# Fitting a minibinder to a bacterial oxidoreductase

The target is a bacterial NAD(P)-dependent oxidoreductase of the SDR family: MSGRALLEVRDLAVQRGRGGVHLSHVLHACSLAVRRMKNGGRGGSIVNLSTIEAHRAASGFAVYSATKAAVEQFARTLAVEVAPDRIRVNNVAPDFVPTPNLERLAAGEHALADPRSAAIAIPMGRVGHVHDISNCVVFLASGLSSFITGTTLHPDGGTLASSGWFNWPGHGWANYAPADVLERTLEGDS

The starting design is a 65-residue minibinder: SEEDEEDSEVNMVELELEGPDGEENILVLMPPKTDSEEFEELVESVVDTLEEELGITVTKINVLD

Computed backbone of the complex, before any changes:
Amino acid sequence: MSGRALLEVRDLAVQRGRGGVHLSHVLHACSLAVRRMKNGGRGGSIVNLSTIEAHRAASGFAVYSATKAAVEQFARTLAVEVAPDRIRVNNVAPDFVPTPNLERLAAGEHALADPRSAAIAIPMGRVGHVHDISNCVVFLASGLSSFITGTTLHPDGGTLASSGWFNWPGHGWANYAPADVLERTLEGDS
Amino acid sequence: SEEDEEDSEVNMVELELEGPDGEENILVLMPPKTDSEEFEELVESVVDTLEEELGITVTKINVLD
Repeated sequence: MSGRALLEVRDLAVQRGRGGVHLSHVLHACSLAVRRMKNGGRGGSIVNLSTIEAHRAASGFAVYSATKAAVEQFARTLAVEVAPDRIRVNNVAPDFVPTPNLERLAAGEHALADPRSAAIAIPMGRVGHVHDISNCVVFLASGLSSFITGTTLHPDGGTLASSGWFNWPGHGWANYAPADVLERTLEGDS
Repeated sequence: SEEDEEDSEVNMVELELEGPDGEENILVLMPPKTDSEEFEELVESVVDTLEEELGITVTKINVLD
């Protein structure tokens, strides 16, 4: 039962390879899910896993972040179109969730393992846990969110909201490095 | 849908839930990346939360390619 989609998906940019998101596949999968829910007549809930990077810049991930932003906008429009069928469409956009891949990156390349980094960059002071994400998904799947469609939940510990501000030790939240931090950083070179 | 490609898979998971008054609800999860171990851990956490904390029965799990 493949090949016929609720929405025709053609000529959209697709990123292939590890770590990429295939936009055309996501749009096609959503269309199939909507068709099935309409045929069943029982409504449903579609939850797309997005990223904080769809809402702020992520150096090195331009195509990835653009693709996720496109999925979110598609989801918003789809939510309006399928609402009469009691189908809700929402997104969950997390940040810094410990996974085997992320933990390996943190140990080697990103310094995410240092709890002081989270305390400075994340308003809630810690990286996320898989349950922080699954709780959002469960909420959006349940009747507790029966009047919520076309939106994005952000289990990111406040990171999107603070965007560009850091909790500098001894100074609190600021969007530029304090003078004494600059002095210590510059003292390291003869 | 399409045949799996090496290195470019998007594995959608559909959960069938028992809704109020016997109505079926459908939850569709789209993965963030191709890392299946990460996505499987999330799916397990979602199922556990639904059943153990909310008492909602997951009647079927479909992996859609």

The binder's second strand runs alongside a target strand, with backbone hydrogen bonds from Ile26, Val28 and Met30 to the target's Ser45, Val47 and Leu49. Its second helix lies against the target helix bearing Val130, Ile133, Ser134, Val137 and Val138. Toward the edge, binder Glu14 and Glu24 form salt bridges with target Arg36 and Arg42.

All structures and effects on binding here are a model's predictions, not measurements. Each variant is made from, and compared with, the best design so far, called the template.

## The paired strand and the helix beside it

M30D+K33N leaves predicted affinity about the same, and the template stays. On the binder's second strand, Asp30 keeps methionine's backbone bonds to target Val47 and Leu49 but loses touch with target Ala29. In the following loop, Asn33 gives up lysine's contact with target Tyr64. Neither lost contact seems essential.

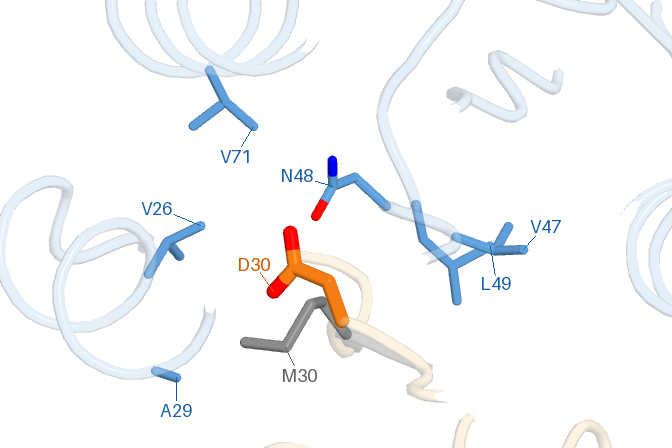
M30D beside target Val26, Ala29, Val47, Asn48 and Leu49, with the old side chain gray, the new one orange and target residues blue. In every panel, a dashed line is a polar contact in that particular model; the text follows the consensus of the predictions, so the two can differ.

L27S+T49W is a poorer predicted binder and is set aside. Binder Leu27 had covered target Val47, Val137 and Ala141, while Thr49 on the helix met target Val138. The variant cannot be placed reliably. Serine may leave a hydrophobic patch uncovered, or tryptophan may crowd the helix.

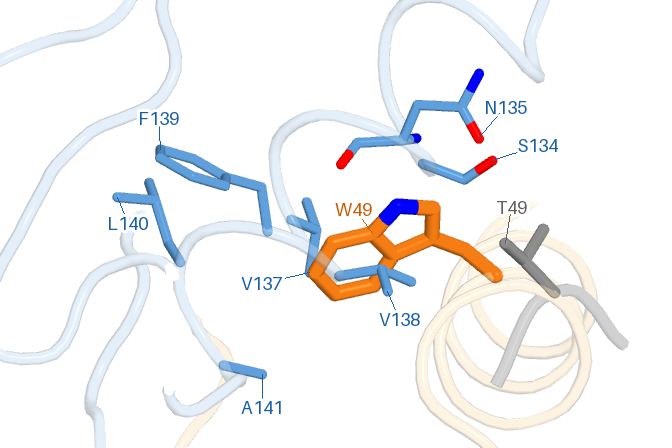
T49W, laid onto the template's pose, near target Ser134, Val137, Val138 and Ala141.

I26E+V28A is predicted to bind far more tightly and becomes the template. Both strand positions keep their backbone bonds. Glu26 retains isoleucine's contact with target Met37 and adds a salt bridge to target Arg42, while Ala28 newly touches target Ile46. The binder resettles, bringing its Met12 against target Leu32 and Ala33 and its Leu27 against target Ser45. Charge pairing and a closer fit could both contribute, but their shares cannot be separated.

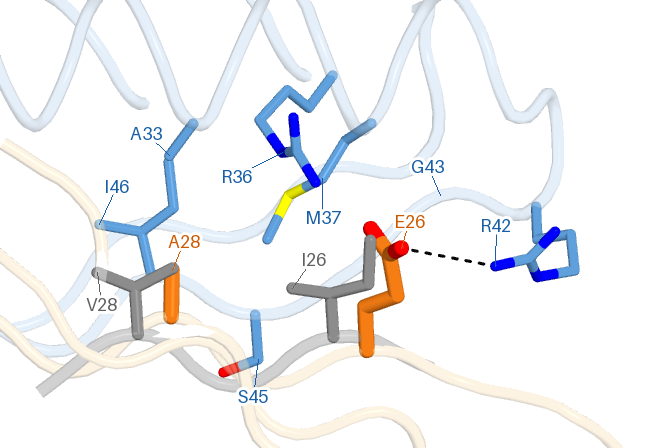
I26E+V28A among target Met37, Arg42, Ser45 and Ile46.

With T34Q+L50W, predicted affinity is much lower, so neither mutation is kept. The binder's loop residue Thr34 had only grazed target His22, and its helix residue Leu50 had rested against target Val138. No dependable pose emerges. Tryptophan may be too bulky here, though the loop change could also be responsible.

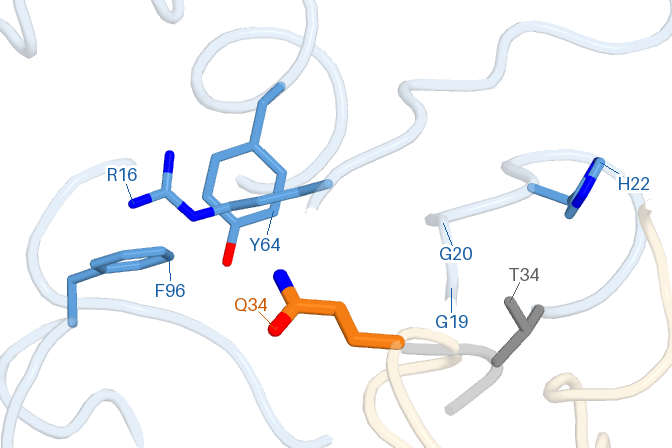
T34Q, superimposed on the template's pose, near target Arg16, Gly19, Gly20 and His22.

## The second and third strands

L29Y+L64F is predicted to diminish binding sharply and is dropped. Binder Leu29 had touched target Val47, Leu49 and Val137. Tyrosine loses Leu49, and as the binder moves, its Leu42 loses that residue too. On the third strand, Phe64 meets target Leu32 and Arg36 just as leucine did, which points tentatively to tyrosine as the problem.

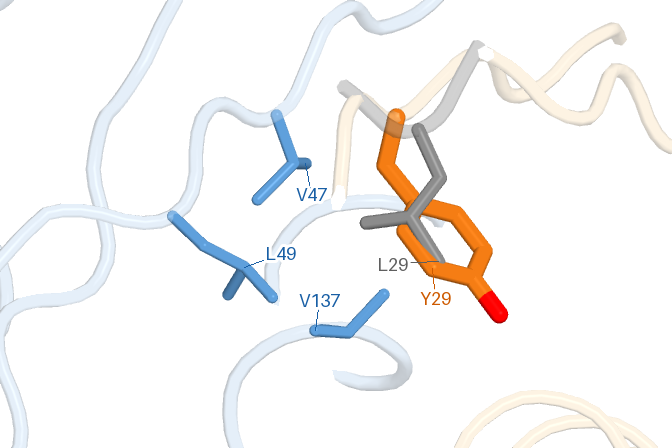
L29Y beside target Val47, Leu49 and Val137.

L64V is a better predicted binder and is carried forward. The shorter valine only brushes target Leu32 and Arg36, while elsewhere binder Lys33 gains a hydrogen bond to the backbone of target Arg16 and contact with target Gly20. Less bulk may let the binder settle more favorably, although the local contacts alone do not explain the gain.

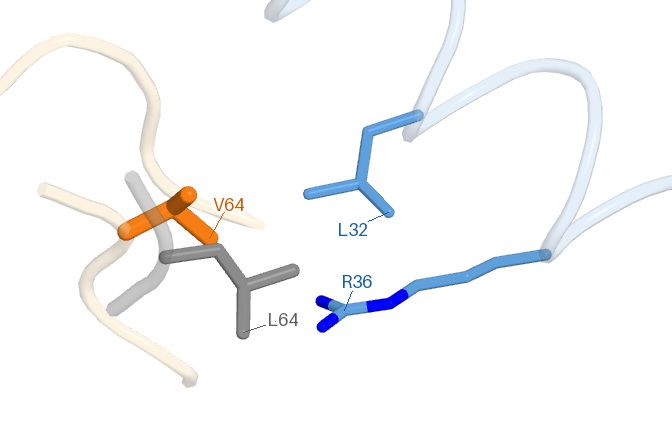
L64V next to target Leu32 and Arg36.

## The arginines at the edge

E5N+E14R makes little difference to predicted binding and is not adopted. Position 5, in the binder's first helix, has no lasting target contact in either form. On the first strand, Arg14 still touches target Arg36 but replaces a salt bridge with neighboring positive charges. That bridge appears dispensable, perhaps because water screens the charges.

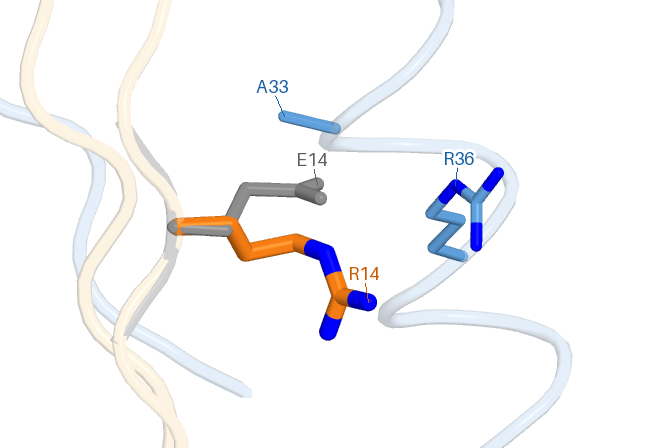
E14R near target Ala33 and Arg36.

E16Q is predicted to bind about as tightly as the template, which stays. Glu16, on the binder's first strand, had no steady partner, whereas glutamine forms a hydrogen bond with target Arg42. Such a bond may simply replace one with water.

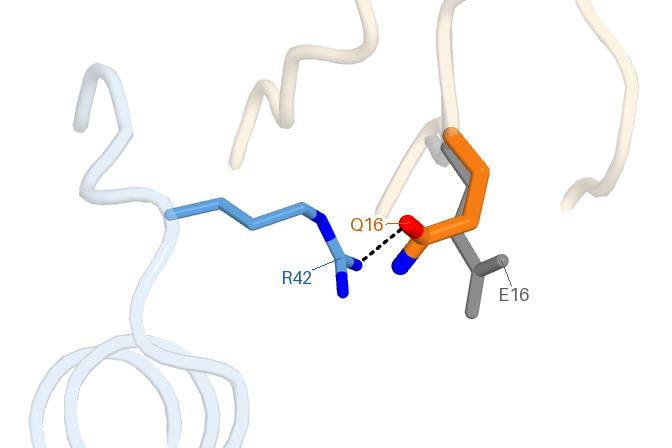
E16Q beside target Arg42.

## Around the target's Leu49

L42R is a much poorer predicted binder and is discarded. Leu42, on the binder's second helix, had nestled among target Leu49, Val130, Ile133 and Ser134. With arginine the pose becomes uncertain, plausibly because burying a charge in this largely hydrophobic pocket is costly.

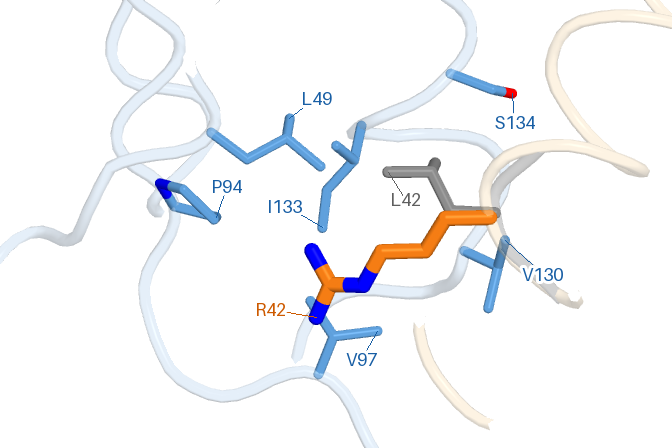
L42R among target Leu49, Val130, Ile133 and Ser134.

E26R+L29E is predicted to bind far more weakly and is also left behind. No reliable complex is modelled, and either mutation could be at fault. Binder Arg26 puts a positive charge where glutamate had paired with target Arg42, and Glu29 puts a negative one where leucine had met hydrophobic target Val47, Leu49 and Val137.

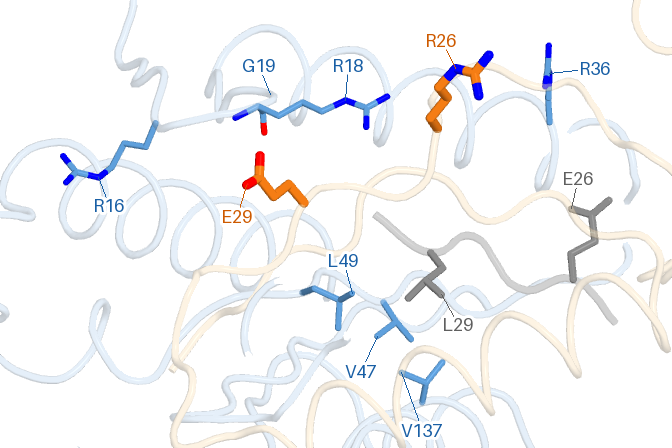
E26R+L29E, overlaid on the template's pose, with target Arg36, Val47, Leu49 and Val137.

For L42H, predicted affinity is far lower, and the template stands. Histidine keeps target Leu49 and Ile133 but loses Val130 and Ser134. The binder shifts: its Leu27 gains target Val137, but its loop residues Lys33 and Thr34 lose their hold on target Arg16 and Gly20. A flat, polar ring probably fits this pocket poorly.

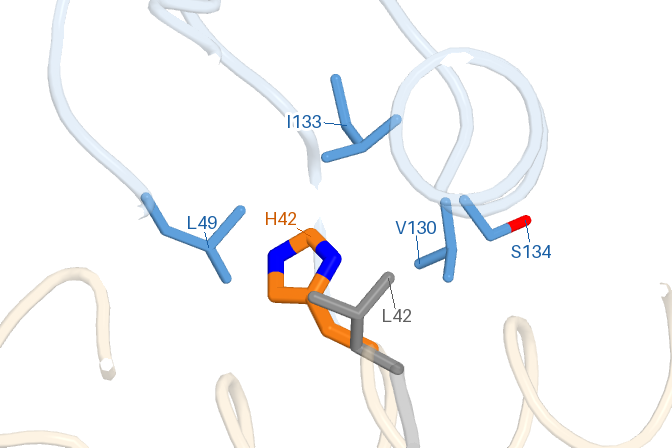
L42H with target Leu49, Val130, Ile133 and Ser134.

D7E+L42I is predicted to boost binding, giving a new template. Position 7, in the binder's first helix, makes no steady target contact before or after. Ile42 touches target Leu49 and Ile133 and loses Val130 and Ser134, just as histidine did, so the contacts alone cannot explain the difference. Isoleucine's hydrophobic, branched shape may suit the pocket, though Glu7 could contribute indirectly.

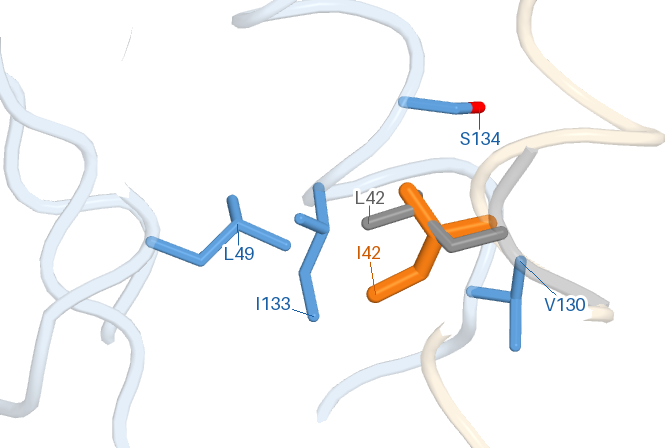
L42I facing target Leu49, Val130, Ile133 and Ser134.

## The strands and their neighboring helices

M12Q is predicted to bind much more weakly and is not kept. Met12, on the binder's first strand, had spread across target Ala29, Leu32 and Ala33. Glutamine holds only Ala29, adding a hydrogen bond to its backbone. That bond apparently cannot repay the lost hydrophobic coverage.

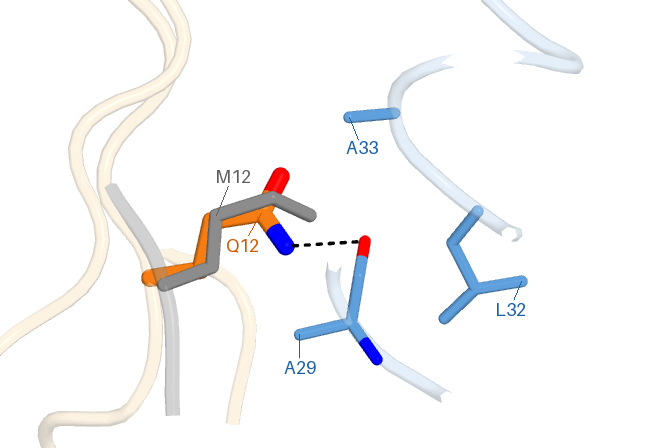
M12Q against target Ala29, Leu32 and Ala33.

E26V+L29Y gives a far poorer predicted binder, leaving the template in place. Its position on the target is unresolved. Binder Val26 cannot form glutamate's salt bridge with target Arg42, and Tyr29 again brings a large ring to the site leucine had filled beside target Val47, Leu49 and Val137.

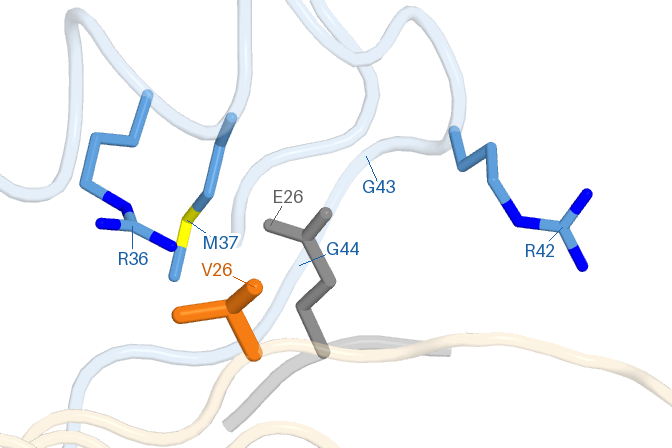
E26V near target Arg36, Met37 and Arg42.

L27I+V46M is predicted to diminish binding greatly and is passed over. Binder Leu27 had reached target Ser45, Val47, Val137 and Ala141, but isoleucine keeps only Ala141. On the binder's helix, Met46 retains valine's contacts with target Val137 and Val138 but loses Ser134. Both replacements are hydrophobic, so shape seems to matter at one or both positions.

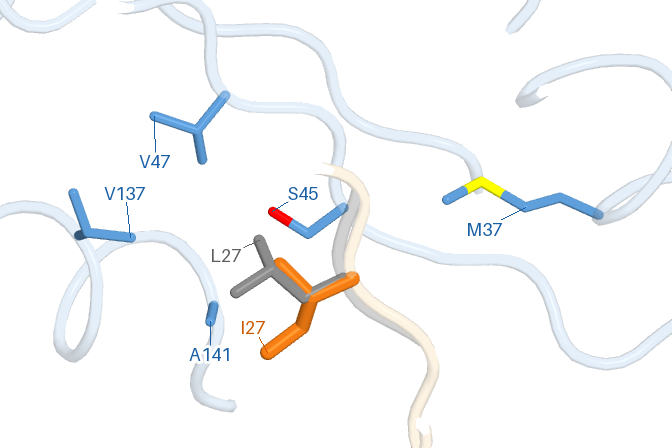
L27I with target Ser45, Val47, Val137 and Ala141.

Predicted affinity is much lower for L29W+M30Q, and the template is retained. Binder Trp29 loses leucine's contact with target Leu49. Gln30 still bonds to the target strand but loses methionine's contacts with target Ala29 and Cys30. The binder moves, gaining a salt bridge from its Glu16 to target Arg42 while its Met12 trades target Leu32 and Ala33 for Cys30. Since position 30 tolerated aspartate earlier, tryptophan is the likelier cause.

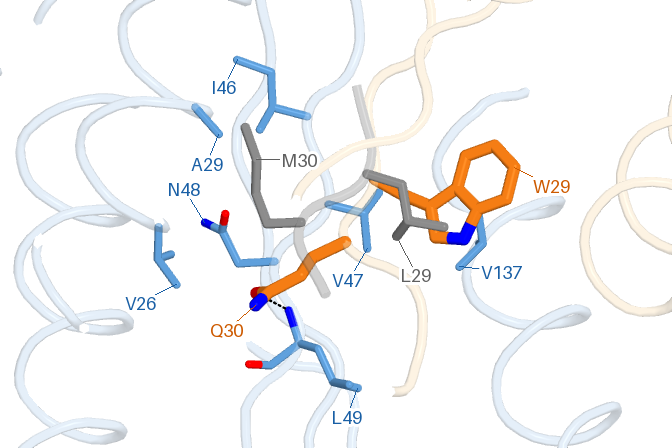
L29W+M30Q beside target Ala29, Val47, Asn48, Leu49 and Val137.

L50F leaves predicted affinity essentially unchanged and is not taken up. On the binder's helix, phenylalanine rests against target Val138 as leucine did. There seems to be room for this ring, but no advantage to it.

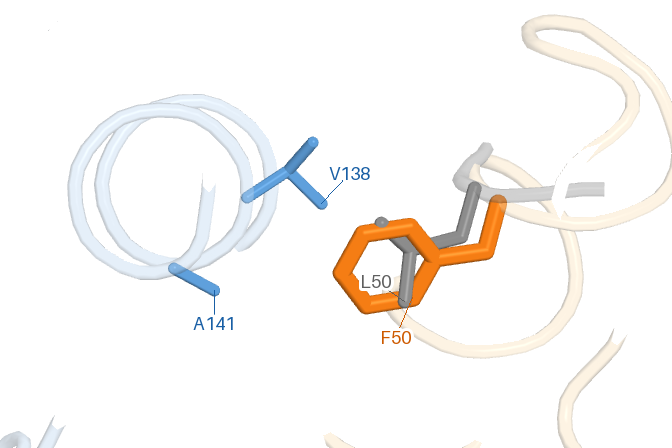
L50F near target Val138 and Ala141.

L29Y alone is predicted to bind far more weakly, so leucine stays. Tyrosine keeps target Val47 and Val137 but again loses Leu49. The displaced binder gains contacts from its Glu26 to target Arg42 and its Ile42 to target Val130, yet its Pro32 and Thr34 lose hydrogen bonds to target Lys68 and Gly20. This mutation is harmful on its own, probably because the ring pushes the binder out of position.

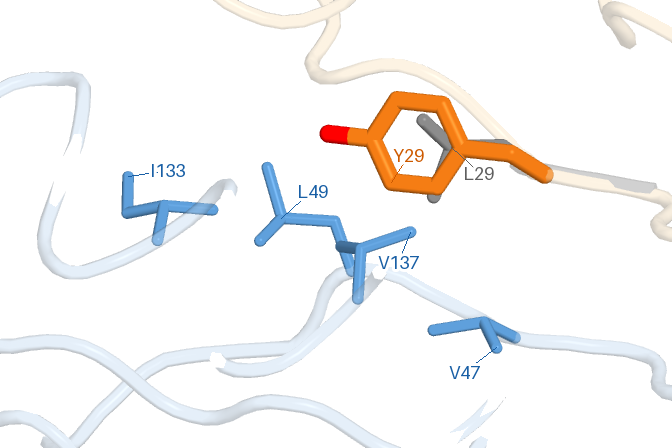
L29Y among target Val47, Leu49, Ile133 and Val137.

## What this target wants

The best design carries D7E+I26E+V28A+L42I+L64V. It has a confidently modelled interface and is predicted to bind far more tightly than the start: SEEDEEESEVNMVELELEGPDGEENELALMPPKTDSEEFEEIVESVVDTLEEELGITVTKINVVD

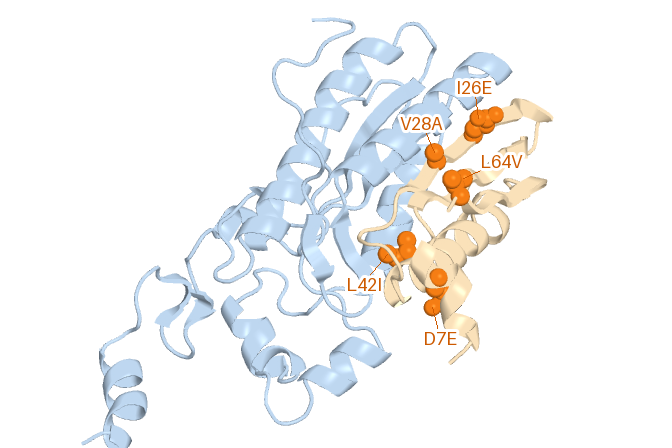
The final complex, with the target pale blue, the binder pale orange and side chains that differ from the start as orange spheres.

The predictions favor a binder strand that pairs with target Ser45, Val47 and Leu49 through positions 26, 28 and 30. Glutamate at 26, facing target Arg42, and a small alanine at 28 do well together. Around this strand, well-fitted aliphatic side chains appear to carry the interface: leucine at binder position 29, isoleucine or leucine at 42, and methionine at 12. Leu27 and Val46 are worth keeping, though they were changed only alongside other residues.

Toward the margins, the predictions prefer valine to leucine at binder position 64, accept leucine or phenylalanine at 50, and show little response to the charge changes tried at 14 and 16. They argue against large aromatic rings or a charge at 29, polar or charged side chains at 42, and trading hydrophobic coverage for a hydrogen bond at 12.